Engineer: The target, an arrestin-like N-terminal domain-containing protein from an unclassified Picosynechococcus, is: MIDLQLEQSQIALSHTLSGEFTWQPDNPDKEPKSAKVSMAWFTEGRGTRDYQTVVSQSIEPERLLKFRQRPFEFQLAVPYDAPLTYNGHMFRLMWEVEVRIVFPGIFRPKEKVTQIIQVVPH

The starting nanobody is: EVQLVESGGGLVQPGGSLRLSCAASGRLSTIDSMGWYRQAPGKGRELVAGITIPDGDTGYADSVKGRFTISRDNAKNTLYLQMNSLRPEDTAVYYCAFLDRFSDGDLENNASYWGQGTLVTVSS

Predicted complex (target, then binder):
Amino acid sequence: MIDLQLEQSQIALSHTLSGEFTWQPDNPDKEPKSAKVSMAWFTEGRGTRDYQTVVSQSIEPERLLKFRQRPFEFQLAVPYDAPLTYNGHMFRLMWEVEVRIVFPGIFRPKEKVTQIIQVVPH
Amino acid sequence: EVQLVESGGGLVQPGGSLRLSCAASGRLSTIDSMGWYRQAPGKGRELVAGITIPDGDTGYADSVKGRFTISRDNAKNTLYLQMNSLRPEDTAVYYCAFLDRFSDGDLENNASYWGQGTLVTVSS
């Protein structure tokens, strides 16, 4: 289980989003292979869906084990040339922050959490 | 829509090698993992190898560890499975499958897109 806390749900281009997460493993017998904190935008609506990660941080498994049940603080910079949030009738462009824990072997459920954010002009 | 086409299956002797290919077309930006499955006659479909996107982390079923290698060519949108030291129990139809990040499942439980399969027969 991942508990993700963002300091704000709206951020301007060129600004830095701060947050933290805590991780309580769903299965404590499994050691993680990696974790990632990322910010991405994606589209919804008619036609083809698109997803683009714009910034990410990797977390080594040794740090995850040391900080189990303790907050892991992070900062993600929003590029100045990234697209803005758009919520139209037929088409939406949305943004999310994702925290994802990756385990060895492909037979394990992934542990992840996402939160929607709004990206506005600076 | 994503479309997947497997190739490279065939008849091979025990101890031999084959390389399977999975050509993908369509928009792949929502794909967060890819895998190879196999289904032997009279058996359920099982996941034998997977790879995460974009990180490239891999995982294997115990029955194929050390013998099979999954890999990907980003420029060609092609997923590969190198199968070495083949055994009769590896005889199966092999499928590639891709998982969309917006799906509720994972590769082990439910993939989003499937190929039609390619037959691998390991026999004297």
């Amino acid at each position: 289980m991942i508990d993700l806390q963002l300091e704000q749900s709206q951020i301007a281009l060129s600004h830095t989003l701060s947050g933290e997460f805590t991780w309580q493993p769903d299965n404590p017998d499994k050691e993680p292979k990696s974790a990632k904190v990322s910010m991405a935008w994606f589209t919804e609506g008619r036609g083809t869906r698109d997803y683009q990660t714009v910034v990410s941080q990797s977390i080594e498994p040794e740090r995850l084990l040391k900080f189990r049940q303790r907050p892991f603080e992070f900062q993600l910079a929003v590029p100045y040339d990234a697209p803005l949030t758009y919520n139209g009738h037929m088409f939406r462009l949305m943004w999310e922050v994702e925290v994802r824990i990756v385990f060895p072997g492909i037979f394990r459920p992934k542990e992840k959490v996402t939160q929607i954010i709004q990206v506005v002009p600076h | 829509e994503v479309q997947l086409v497997e190739s490279g299956g065939g008849l091979v002797q025990p101890g031999g090698s084959l390389r399977l290919s999975c050509a993908a077309s369509g928009r792949l930006s929502t794909i967060d993992s890819m895998g190879w499955y196999r289904q032997a006659p009279g058996k359920g479909r099982e996941l034998v190898a997977g790879i995460t996107i974009p990180d490239g982390d891999t995982g294997y079923a115990d029955s194929v560890k050390g013998r099979f290698t999954i890999s990907r060519d980003n420029a060609k949108n092609t997923l590969y499975l190198q199968m070495n030291s083949l055994r009769p129990e590896d005889t199966a139809v092999y499928y590639c499958a891709f998982l969309d990040r917006f799906s509720d499942g994972d590769l082990e439980n439910n993939a989003s897109y499937w190929g039609q399969g390619t037959l691998v027969t390991v026999s004297s």

Where do they meet?

Analyst: On target strands carrying F42, Y51, E98, R100 and K110, and loops carrying R49, I106, F107 and R108. Numbering is sequential along each chain. Every structure and change in binding here is computed, not measured.

Engineer: Briefly, how do the binder substitutions R27Y, D57G and F102N change binding?

Analyst: They severely erode predicted binding. Originally, R27 in CDR1 rests against target T48, D57 in CDR2 against target K33, and F102 in CDR3 against target F42, R49 and Y51. No reliable pose emerges afterward, and the blame cannot be divided.

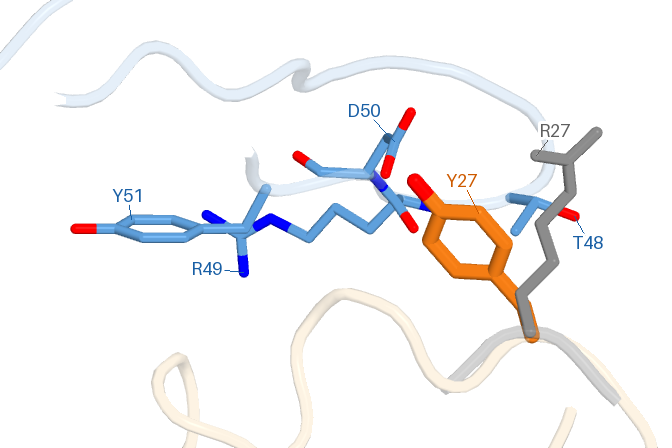
R27Y overlaid on the earlier pose near target T48 and R49, with the old side chain gray, the new orange and target residues blue. Throughout, dashed lines are the polar contacts of just the one model drawn; some don't hold up in repeat predictions, and the text doesn't count them.

Engineer: Back on the starting design, how would you classify T30N with D57N and D106Y?

Analyst: Strongly affinity-reducing, by prediction. Binder T30 originally lies against target R49 and D50, and binder D106 grazes target R108. Removing two acids near a basic surface may hurt, but the variant has no dependable pose to inspect.

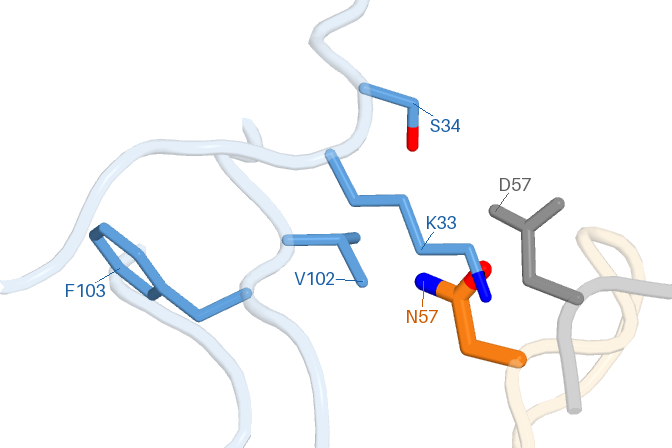
D57N near target K33 and S34.

Engineer: Characterise the outcome of T52D, G105K and N110G.

Analyst: Predicted binding is about unchanged. The new CDR2 aspartate forms salt bridges with target R100 and R108, while neither new CDR3 residue holds a contact. Added charge pairs need not bring a net gain, and the starting design stays.

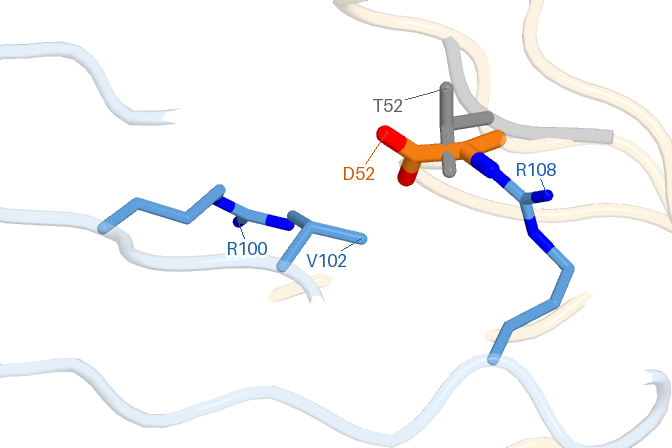
T52D with target R100, V102 and R108.

Engineer: What is the expected effect of D32N?

Analyst: It is expected to diminish binding. Binder D32, in CDR1, bridges target R100 and K110. Asparagine, similar in size but neutral, holds neither, and binder R101 loses its backbone hydrogen bond to target K112. The charge appears to matter.

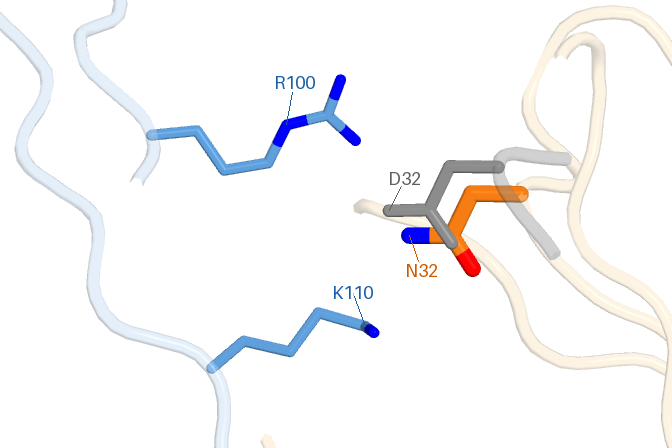
D32N beside target R100 and K110.

Engineer: Is the effect of S29I, D57T and E108D positive, negative or null?

Analyst: Strongly negative in the prediction, with no trustworthy pose. Binder S29 hydrogen-bonds to target D50 and the backbone of Y51, which an isoleucine side chain cannot do. That is one possible cause, but binder D57 and E108, which lies on target F107, change too.

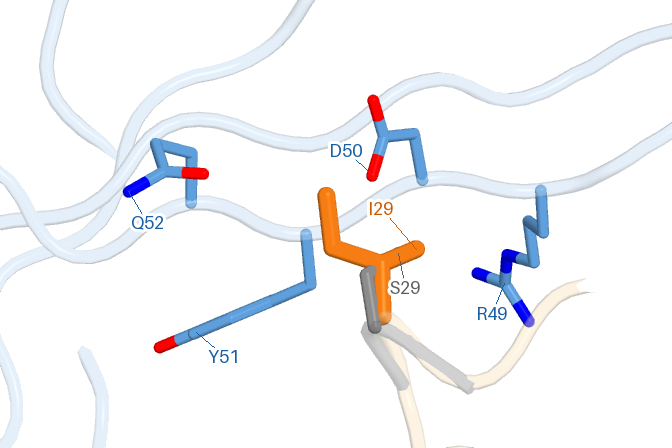
S29I overlaid on the earlier pose near target D50 and Y51.

Engineer: Tell me what F102W does to affinity.

Analyst: It leaves predicted affinity about the same. Tryptophan covers target F42, R49 and Y51 just as phenylalanine does, so the larger ring fits without evident benefit. Phenylalanine stays.

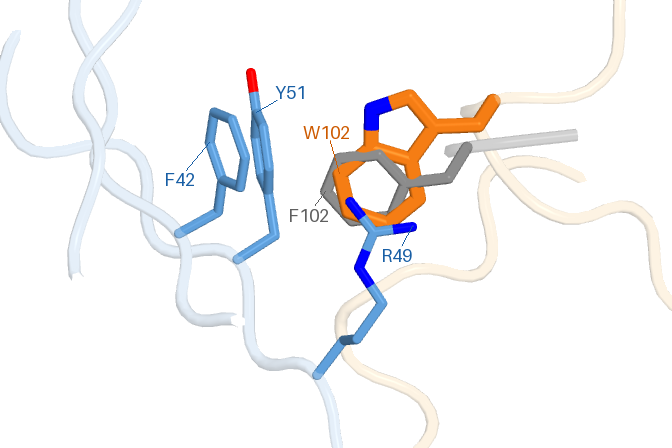
F102W against target F42, R49 and Y51.

Engineer: How do T30S, D32E and E108D change binding?

Analyst: They boost predicted binding, and this becomes the working design. Binder E32 keeps the bridges to target R100 and K110, D108 still meets target F107, and S30 only brushes target R49 and Y51. Binder D55 loses its bridge to target K36. Glutamate's longer reach might help, but the contacts do not explain the gain.

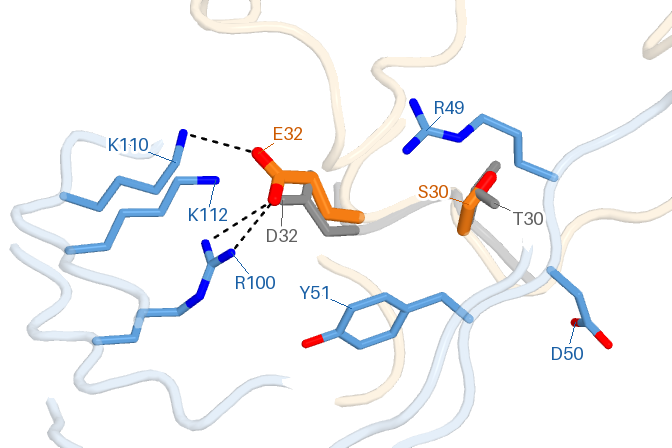
D32E and T30S with target R49, Y51, R100 and K110.

Engineer: On that design, classify S33L with T52D and D108R.

Analyst: Roughly neutral, as modelled, so none is kept. Binder L33 gains contact with target I106, and binder R108 stays on target F107. Binder position 52 trades packing on target R108 for a bridge to target K110, which binder E32 loses. The acids may be competing for one lysine.

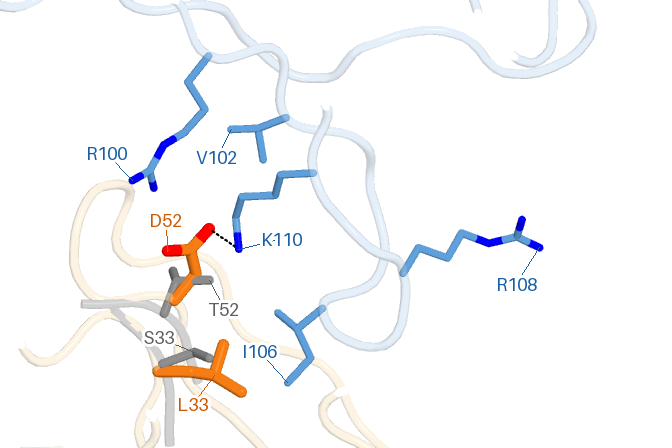
T52D and S33L near target I106, R108 and K110.

Engineer: Characterise S30K, D57S and D106F.

Analyst: Severely impaired binding is predicted, without a credible pose. In the working design, binder D57 bridges target K33 and R108, while S30 and D106 make only glancing contacts. Losing acids and adding lysine plausibly clashes with this positively charged site.

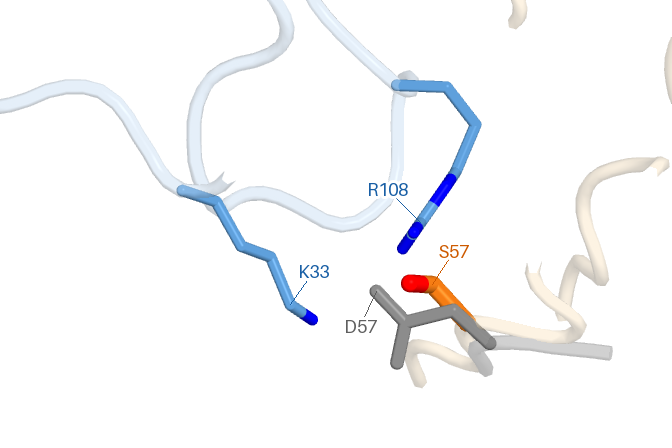
D57S overlaid on the earlier pose near target K33 and R108.

Engineer: What should I expect from S33D?

Analyst: Little effect on predicted binding. Binder S33 has no lasting contact, whereas aspartate bridges target K110 and leans on target R108. CDR2 gains polar contacts, but binder R101 loses its backbone bond to target K112. The changes may offset each other, and serine stays.

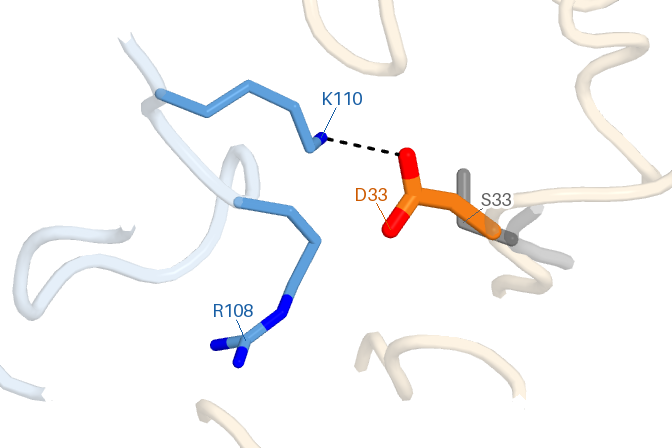
S33D with target R108 and K110.

Engineer: Are S30W, R101W and D108Y together positive, negative or null?

Analyst: Sharply negative, computationally, with no convincing pose. Binder R101 lies against target Y51 and pairs with target E98. Tryptophan cannot supply that salt bridge, though crowding from any of the new rings could also be responsible.

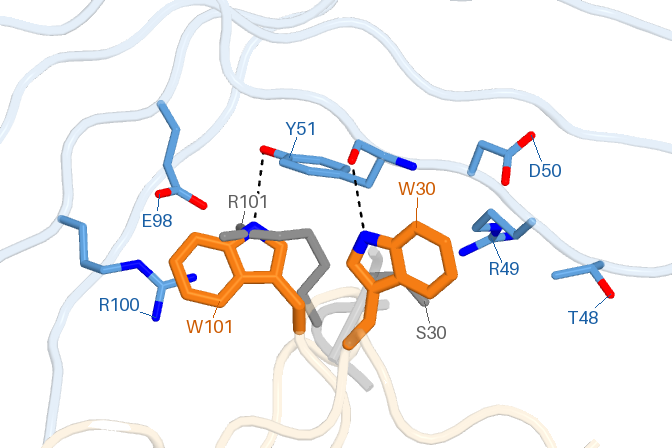
R101W and S30W near target R49, Y51 and E98.

Engineer: Tell me what D108R alone does to affinity.

Analyst: It raises predicted affinity and joins the working design. Like the aspartate, arginine touches target F107, and its flat, charged tip could suit an aromatic face. Elsewhere, binder D55 gains a bridge to target K33, but binder E32 loses target K110 and binder F102 loses target F42. The substitution earns the credit, though these mixed contacts leave the mechanism uncertain.

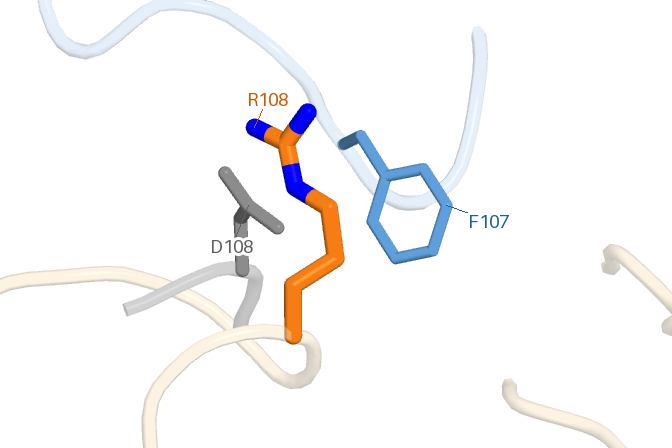
D108R beside target F107.

Engineer: From there, how does F102S change binding?

Analyst: It greatly erodes predicted binding. Serine hydrogen-bonds to target R49 but gives up the ring's packing against target R49 and Y51. Even with binder E32 regaining target K110, the variant falls far behind, suggesting that this patch needs a large nonpolar surface.

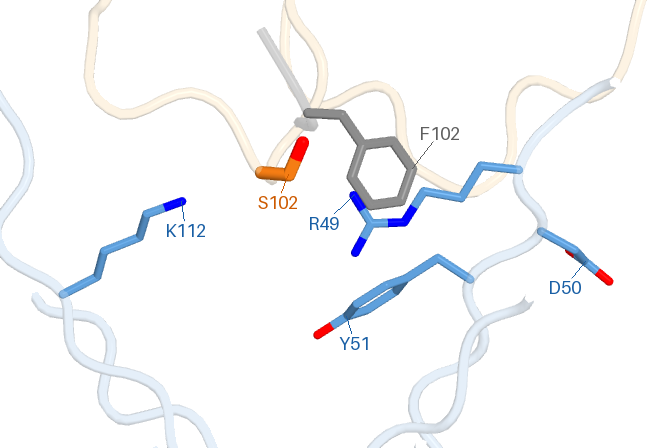
F102S near target R49 and Y51.

Engineer: Classify S30K with D57T and F102Y.

Analyst: Heavily affinity-reducing in the model, and no pose is dependable. Tyrosine keeps a ring, but threonine cannot reproduce binder D57's bridges to target K33 and R108, and lysine adds positive charge near target R49. Every step replacing D57 has fared badly, though always alongside other substitutions.

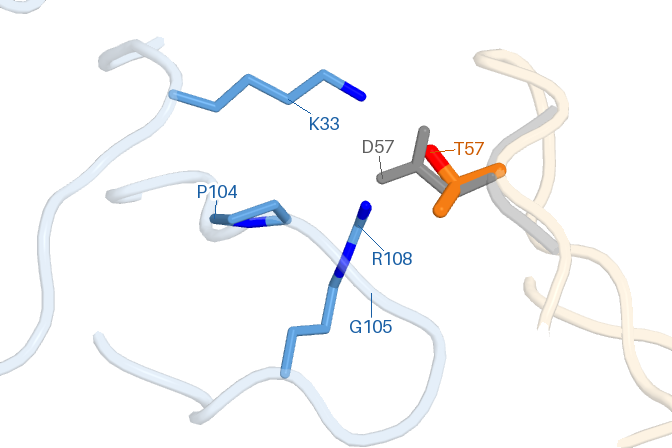
D57T overlaid on the earlier pose near target K33, G105 and R108.

Engineer: Characterise T58I, F102L and D104Y.

Analyst: Predicted binding is greatly impaired. Binder L102 does reach target F42, R49 and Y51, but binder I58 and Y104 lose their predecessors' faint contacts with target I106 and K110, respectively. Binder D55 also loses its bridges to target K33 and R108. Leucine may be a poor substitute for a ring, but it is not tested alone.

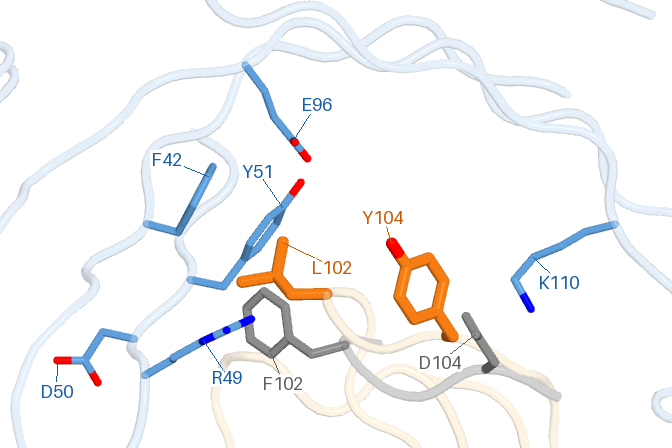
F102L and D104Y near target F42, R49, Y51 and K110.

Engineer: What is the expected effect of S30T, G50V and T58D?

Analyst: They are expected to enhance binding, and all are kept. Binder T30 settles against target R49. In CDR2, V50 packs against target I106 and R108, where glycine scarcely reached I106, and D58 makes a backbone hydrogen bond with target R108. The pose shifts, restoring binder E32's bridge to target K110 and binder F102's contact with target F42, while binder D55 loses its bridges. A snugger fit against the loop may help, but the credit belongs to the set.

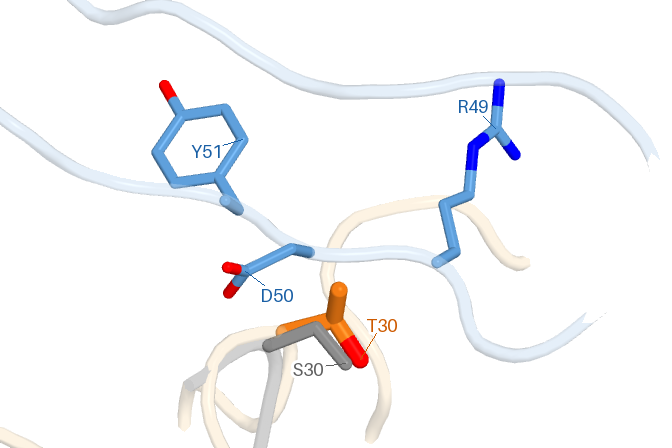
S30T beside target R49, D50 and Y51.

Engineer: Which design is best overall?

Analyst: That last one, carrying D32E, G50V, T58D and E108R relative to the start. Its modelled interface is confident, and its predicted binding is far better than the original's. It reads: EVQLVESGGGLVQPGGSLRLSCAASGRLSTIESMGWYRQAPGKGRELVAVITIPDGDDGYADSVKGRFTISRDNAKNTLYLQMNSLRPEDTAVYYCAFLDRFSDGDLRNNASYWGQGTLVTVSS

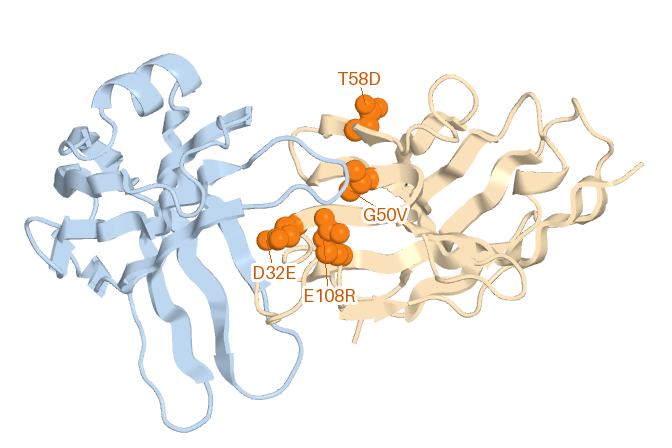
The final complex, with the target pale blue, the binder pale orange and side chains differing from the start as orange spheres.

Engineer: What does this target want from a binder?

Analyst: The predictions favor an acid at binder position 32, facing target R100 and K110, and phenylalanine or tryptophan at 102, over target F42, R49 and Y51. They favor arginine over aspartate at binder 108, against target F107.

With less direct support, they favor keeping binder D57 for target K33 and R108, binder R101 for target E98 and Y51, and binder S29 for its hydrogen bonds. Serine or threonine suits binder 30, and binder V50 and D58 accompany a gain at the target's I106–R108 loop.

They disfavor neutralising binder position 32 or putting a small polar residue at 102. Extra acids at binder 33 or 52 form salt bridges without a clear predicted benefit.